# Binding along a strand edge of a ricin-type lectin domain-like protein

An arginine sits just past the end of an exposed strand on this target, a ricin-type beta-trefoil lectin domain-like protein. It offers a binder a positive charge, hydrogen bonds and a long side chain to lean against.

Target sequence: MGHRSTPPAPRTADRGRIRIHSFAWDLNARTATLSVTSGVNQDVTLISRRGMTSVATTATVTPSSLGTHARKVSLTAGQRTDFTVSLLSGFFRLENRRSGKVLDVTSGSTADGATLIQWGWSGSENQQWRLQPDADGSFRLVARHSGKVVDSPGGSTQGAQLIQWRDGTSDNQRWRVVDAGGGHVRLVNVRNGLRADVEGGSADNGAKVIQWPVGDGTNQQWRLVAL

Starting minibinder, 85 residues: MKKFIKLFIYWYENGVGIAYFIDENGNERKALAFDEDDEQPLYNVPPDDLSDEPEVVEAEILEEQPSYLLVETEDGKKLELYLAN

Backbone model:
């Protein structure tokens, strides 16, 4: 049996004759579902503080000038429109499936080049992460304590340890969140296709988080746990 | 050392805003503004729901990242700003 919180009802404008038939969201799946009917043909803006990586719907969806936390949706009068929206905002811990430990910036360093390890959850901000969506559906993984991002070092190959680095424009700082089953994901680097992986499948504090080809090991699988 | 920002915020009636400001380089910036305490995960707003005039707000910057600001207004309200540009 899945555990679901009861979220606050979504706020929509009463104007434009919008009827909400249902709303639900699932923190573990990071999705919201919404079913509406509009009394008029209109474009409306979906806006989410949590950001939106995708909007699955039969309605036409276009980008918004308000940035990646908004999407425009064209509603047809009298037609019921269903949405599944991926919501990825707020801070979370990234819990390794094998060890139960979390992604950690070594020693709470704020420097570029500081290494990533796994460590027991302490609540410190160097263990807290935000997904910043990009237009192509990838993300930057932003450390709360430093504002820096998870980076696959330039020119590196499999086995290299991941680092934090100042936010830039290169795809070695971009990650896809790919379902791994059981409420877990793999974090896949856009540049090289390698996954964030706890070296050697270690359960120890301080074990390196490296980039590695896909495998069946749960040491490459992570759960986003909302804070 | 405290940093401050002047915001011009047009509010939708449902509580999300569009904030405008001039950054340190003189460039106009635009952001979605949310009250930090608002728990609503999704807004659905028609295009004509925006206020006609902005609220002018002075606020202290508490956290700054490339696409994100957390600010505190003089009356203690915290706003999250998600930059569009």
């Amino acid at each position: 049996m899945g555990h679901r919180s009861t979220p606050p009802a979504p706020r929509t404008a009463d104007r434009g004759r919008i009827r909400i038939h249902s709303f639900a969201w699932d923190l573990n799946a990071r999705t919201a579902t919404l079913s509406v009917t509009s009394g008029v043909n209109q474009d409306v803006t979906l806006i989410s503080r949590r950001g939106m990586t995708s909007v699955a719907t039969t309605a036409t969806v276009t980008p918004s000038s308000l940035g990646t936390h908004a999407r425009k949706v064209s509603l047809t009068a009298g037609q019921r429109t269903d949405f599944t929206v991926s919501l990825l905002s707020g801070f979370f811990r990234l819990e390794n499936r094998r060890s139960g430990k979390v992604l950690d910036v070594t020693s709470g360093s704020t420097a570029d080049g500081a290494t990533l390890i796994q460590w027991g959850w302490s609540g410190s901000e160097n263990q807290q992460w935000r997904l910043q969506p990009d237009a192509d559906g990838s993300f930057r993984l932003v450390a709360r304590h430093s504002g820096k991002v998870v980076d696959s070092p330039g020119g590196s190959t499999q086995g290299a340890q991941l680092i934090q680095w100042r936010d830039g424009t290169s795809d070695n700082q971009r990650w896809r969140v790919v379902d791994a089953g059981g409420g877990h994901v793999r974090l896949v680097n856009v540049r090289n296709g390698l996954r964030a992986d706890v070296e050697g499948g270690s359960a120890d504090n301080g074990a390196k988080v490296i980039q590695w080809p896909v495998g069946d090991g749960t040491n490459q699988q992570w759960r986003l746990v909302a804070l | 050392m405290k940093k401050f920002i002047k915001l011009f915020i047009y509010w939708y009636e449902n509580g999300v805003g569009i904030a405008y400001f001039i950054d340190e380089n003189g460039n106009e910036r635009k952001a979605l503004a949310f009250d930090e305490d608002d728990e609503q995960p999704l807004y659905n707003v028609p295009p004509d729901d925006l206020s006609d005039e902005p609220e002018v707000v002075e606020a202290e910057i508490l956290e700054e990242q490339p696409s994100y600001l957390l600010v505190e207004t003089e009356d203690g309200k915290k706003l999250e700003l998600y930059l569009a540009n």

All structures and binding outcomes here came from computational prediction, not measurement.

That arginine, target Arg49, follows a strand whose Thr45 and Ile47 paired with the binder's fourth strand. Each variant was made from, and compared with, the best design so far, called the reference. Mutations always refer to the binder.

## The third strand and its neighbours

Phe34→Thr left the design a weaker predicted binder. The ring had rested against target Ile47, Ser48 and Arg49, and with threonine no reliable complex emerged. A short, polar side chain probably could not cover that stretch.

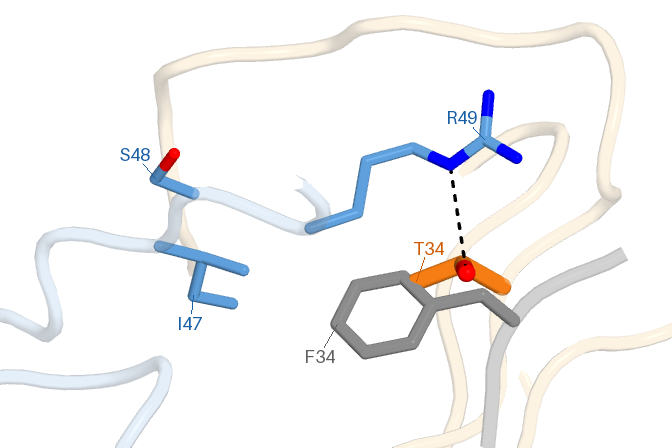
Phe34→Thr beside target Ile47, Ser48 and Arg49, with the old side chain gray, the new one orange and target residues blue. Here and below, any dashes link polar atoms that lie close in one sampled model; the discussion ignores those that don't recur across predictions.

Checked in silico, Gln40→Glu with Tyr82→Phe looked like a wash and was not kept. Loop position 40 lost its hold on target Pro10 and Arg11, while the seventh-strand ring at 82 kept target His69 but left Arg49. Binder Glu13 also lost its salt bridge to target Arg15. The contacts did not explain why these losses were tolerated.

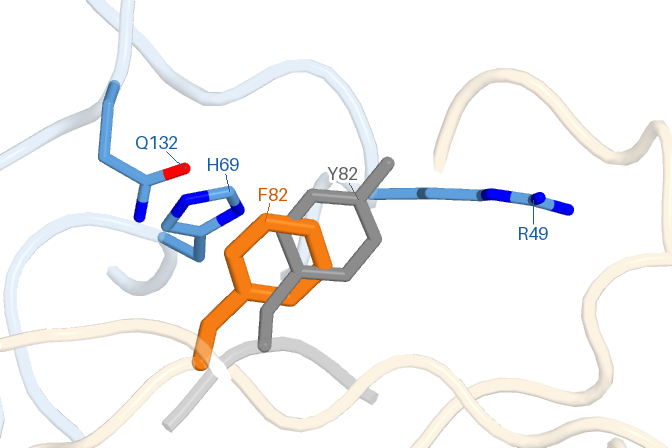
Tyr82→Phe with target Arg49, His69 and Gln132.

Binding was modelled for Leu32→Asn, which hurt it. From the third strand, leucine had touched target Ile47, Leu66 and His69; the variant could not be placed with confidence. An amide was probably a poor match for this largely nonpolar patch.

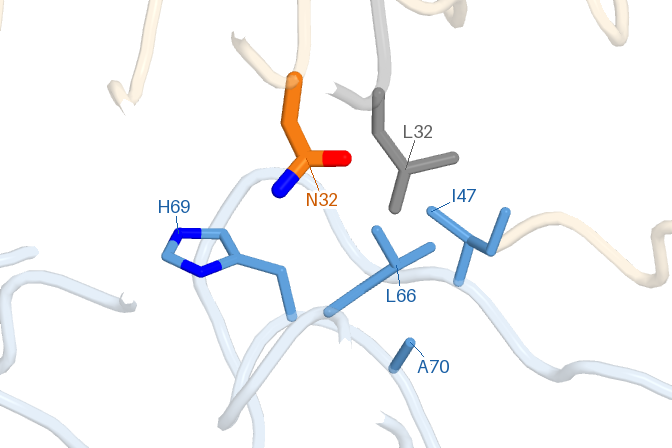
Leu32→Asn among target Ile47, Leu66 and His69.

Lys30→Met with Phe34→Asp left predicted binding far weaker, with no dependable bound structure. Methionine could not replace lysine's hydrogen bond to the backbone of target Ser65, and aspartate put a charge where the ring had covered target Ile47. Either mutation could have contributed.

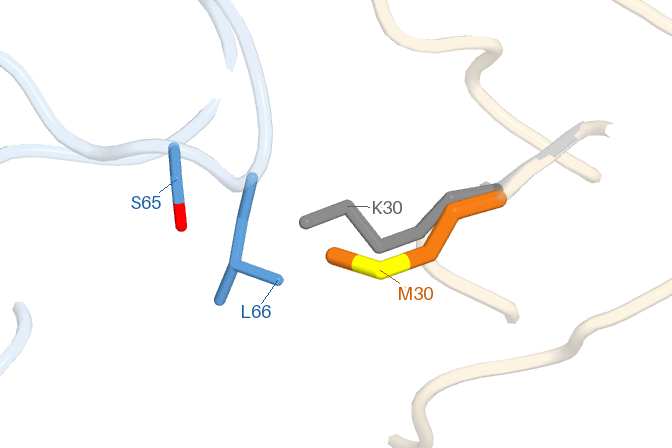
Lys30→Met near target Ser65 and Leu66, with the variant laid onto the earlier pose.

## The loop into the fourth strand and the adjoining sheet

In silico, Pro41→Glu with Asp48→Ser looked like an upgrade and became the reference. Proline had lain against target Phe23 and Trp25. Glutamate kept Trp25, reached target Pro7, formed salt bridges with target Arg4 and Arg50, and paired its backbone with that of target Arg49. Binder position 48 only grazed the target before and after. An acid plausibly suited these basic surroundings, but the pair did not separate the two effects.

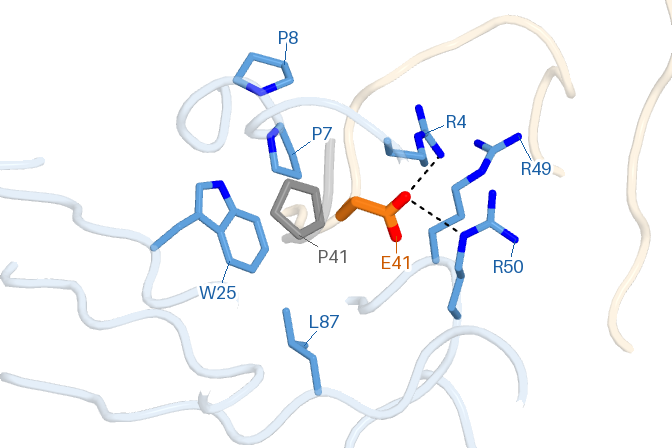
Pro41→Glu with target Arg4, Pro7, Trp25, Arg49 and Arg50.

Binding was computed for Glu41→Asp with Tyr82→Phe, which together hurt it. Aspartate still bonded to target Arg49 and Arg50 but lost target Arg4, Pro7 and Trp25, while the ring at 82 stayed on target His69. The acid's shorter reach was the likelier cause, though it was not tested alone.

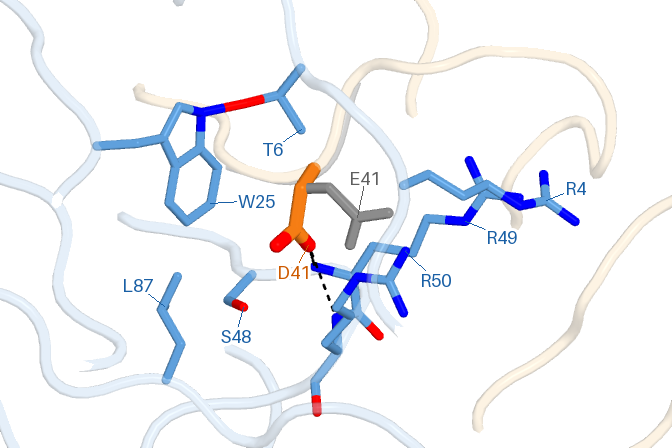
Glu41→Asp with target Arg4, Trp25, Arg49 and Arg50.

Tyr43→Ile left a far weaker predicted binder, for which no trustworthy pose was found. This fourth-strand tyrosine had shared a backbone hydrogen bond with target Ile47. Isoleucine could in principle make the same bond, so that contact did not explain the loss.

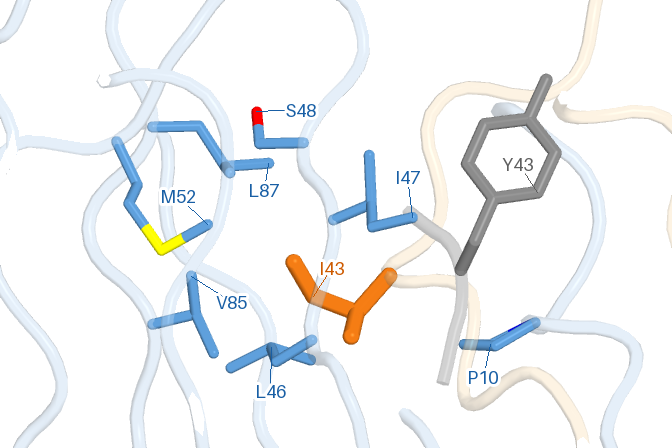
Tyr43→Ile near target Pro10, Leu46 and Ile47, with the variant laid onto the earlier pose.

Checked computationally, Leu32→Val looked like a downgrade. Leucine had spanned target Ile47 and Leu66, whereas valine reached only Leu66. Together with the asparagine result, this suggested that the position needed length as well as nonpolar character.

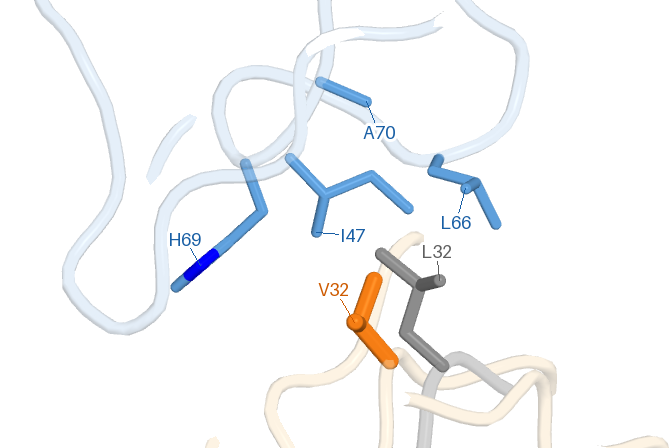
Leu32→Val beside target Ile47, Leu66 and His69.

Binding was modelled for Val16→Pro with Asp38→Gly, which helped it, and both entered the reference. Proline kept valine's second-strand contact with target Ile47. In the loop, aspartate had merely brushed target Arg4 and Arg49, whereas glycine's backbone hydrogen-bonded to Arg49. Glycine's flexibility may have let the loop settle, although neither mutation was isolated.

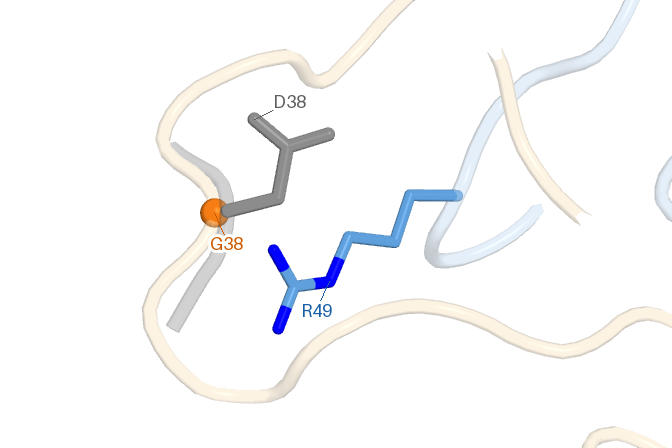
Asp38→Gly beside target Arg49.

Gln40→Tyr with Tyr43→Phe left expected binding far weaker. Glutamine had bonded to the backbone of target Ala9 and leaned on Pro10; its replacement only skimmed target Arg49. Binder Phe43 kept the backbone bond to target Ile47 but no longer packed against it, and binder Glu39 lost target Pro8. Loop and strand may both have suffered.

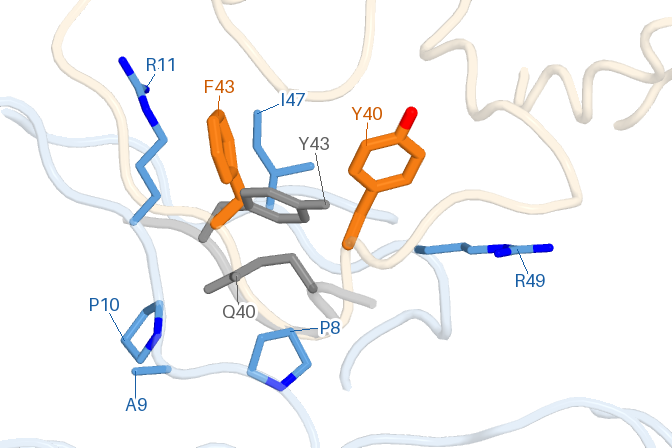
Gln40→Tyr and Tyr43→Phe with target Pro8, Ala9, Pro10, Ile47 and Arg49.

In silico, Lys30→Ser with Glu41→Val looked like a large downgrade, and the complex became uncertain. Serine was probably too short to reproduce lysine's hydrogen bonds to target Ser65, and valine could not form glutamate's salt bridge to target Arg50. Their shares of the loss were unresolved.

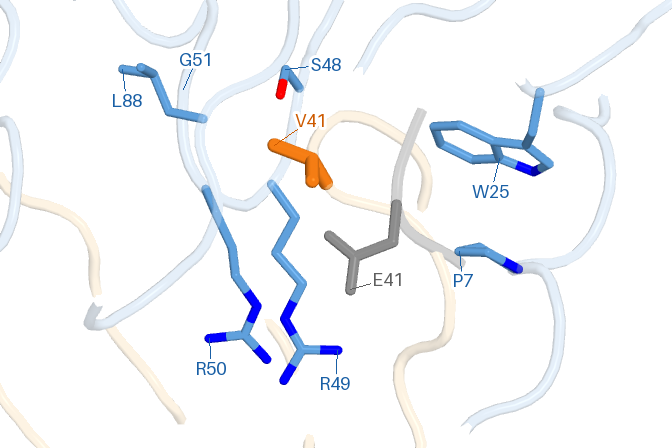
Glu41→Val near target Pro7, Trp25, Arg49 and Arg50, with the variant laid onto the earlier pose.

Binding was computed for Glu41→Leu alone, which hurt it badly. Leucine retained target Trp25 but lost Pro7, Arg49 and Arg50. The binder shifted, also giving up bonds to target Ala9, Arg15 and Ser65. Nonpolar contact with the tryptophan was apparently not enough to hold the loop in place.

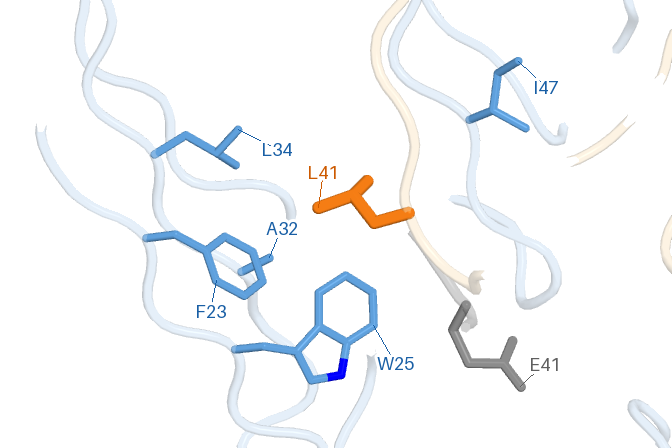
Glu41→Leu near target Phe23, Trp25 and Leu34, with the old binder laid onto the new pose.

## Along the paired strands

Asp35→Trp with Leu42→His left a far weaker predicted binder with no convincing placement. Binder Asp35 had bonded to target Arg49 through its backbone, while binder Leu42 had nestled among target Pro10, Leu46, Ser48 and Val85. A polar ring in that mostly nonpolar hollow, or the tryptophan's bulk, could have been responsible.

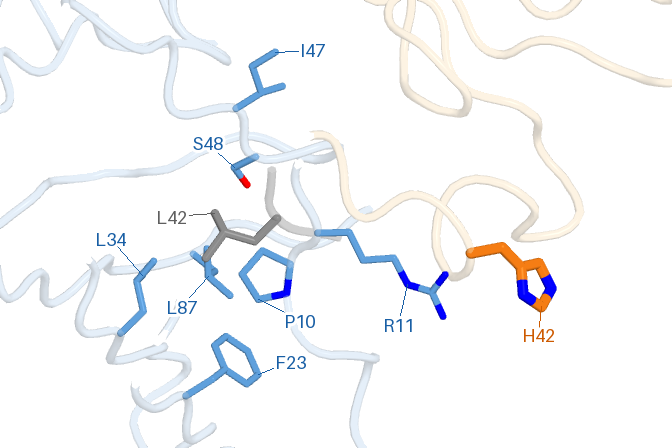
Leu42→His near target Pro10, Phe23, Leu34 and Ser48, with the variant laid onto the earlier pose.

Checked in silico, Leu42→Ile with Tyr43→Trp looked like a steep downgrade, without a reliable bound model. The original pair had packed along target Leu46, Ile47 and Ser48. Both replacements preserved the general chemistry, so altered branching, a larger ring or both probably spoiled the fit.

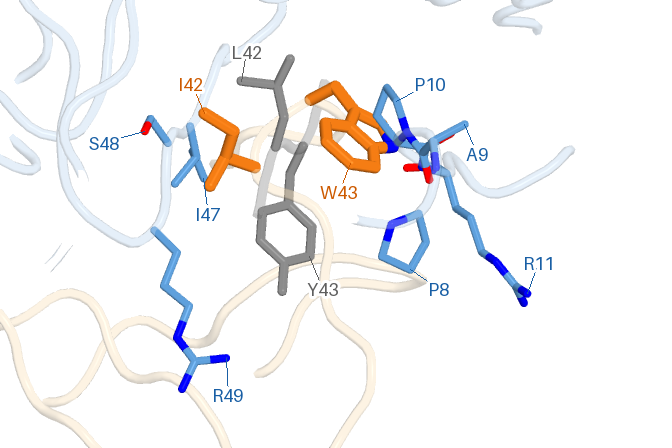
Leu42→Ile and Tyr43→Trp near target Pro10, Ile47 and Ser48, with the variant laid onto the earlier pose.

Binding was modelled for Asn44→Ile, which helped it and was carried into the reference. Asparagine had made only glancing contacts, whereas isoleucine packed against target Ile20, Val36, Val44 and Phe83. This single mutation probably filled a hydrophobic pocket while avoiding the cost of burying an amide.

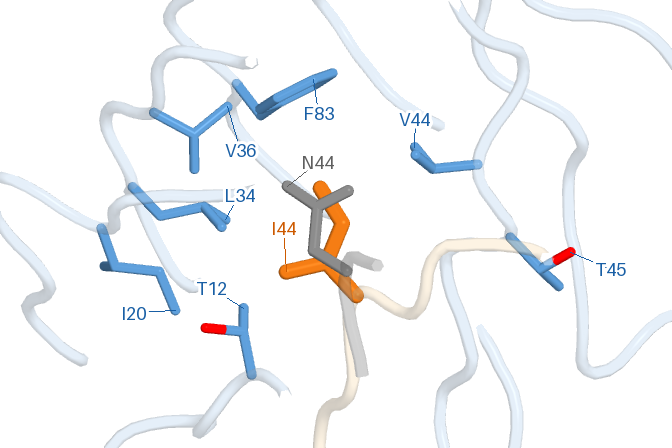
Asn44→Ile among target Ile20, Val36, Val44 and Phe83.

Glu41→Pro left an about equally good predicted binder, so glutamate stayed. Proline gave up the salt bridge to target Arg50 but lay against target Phe23 and Trp25, with a backbone hydrogen bond to target Ser48. Binder Leu42 also gained target Phe23 and Leu34. The loop apparently had two workable arrangements, which cautioned against crediting the earlier paired gain to glutamate alone.

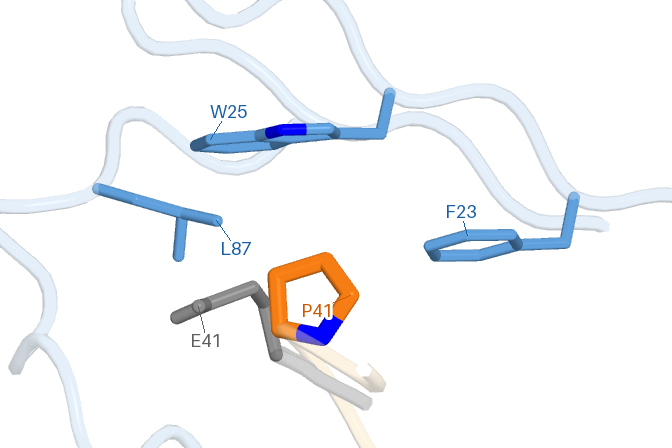
Glu41→Pro near target Phe23, Trp25 and Leu87, with the old binder laid onto the new pose.

Checked computationally, Leu42→Ser looked like a downgrade. Packing against target Leu46, Ser48 and Val85 gave way to faint contacts, and the preceding binder loop lost target Pro7 and Pro8. Serine was probably too small and polar for the space.

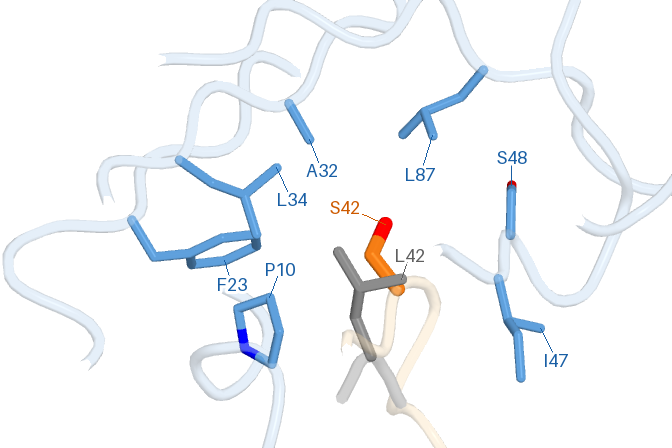
Leu42→Ser with target Pro10, Phe23, Ile47 and Ser48.

## The whole interface

The best design carried Val16→Pro, Asp38→Gly, Pro41→Glu, Asn44→Ile and Asp48→Ser. It was predicted to bind far better than the start, with a confidently modelled interface.

Final sequence: MKKFIKLFIYWYENGPGIAYFIDENGNERKALAFDEDGEQELYIVPPSDLSDEPEVVEAEILEEQPSYLLVETEDGKKLELYLAN

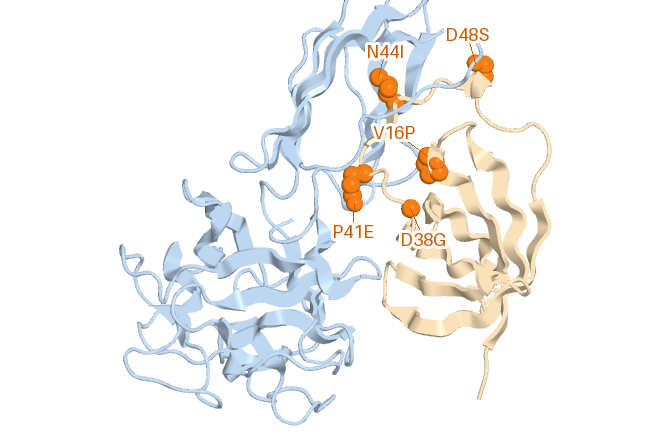
The final complex, with the target pale blue, the binder pale orange and side chains that differ from the start as orange spheres.

The predictions favored a binder strand paired through positions 43 and 45 with target Ile47 and Thr45. Along it, they preferred leucine at 42, tyrosine at 43 and isoleucine in the hydrophobic pocket facing 44. On the third strand, they favored leucine at 32, spanning target Ile47 and Leu66, and phenylalanine at 34, covering target Ile47 and Arg49.

In the connecting binder loop, they favored backbone hydrogen bonds to target Arg49, with glycine at 38 supported only alongside proline at 16. Position 41 accepted either glutamate reaching target Arg50 or proline against target Phe23 and Trp25. The clearest things to avoid in the binder were small or polar replacements at 32, 34 and 42, leucine at 41 and isoleucine at 43; even aromatic swaps at 43 fared badly in the pairs tried.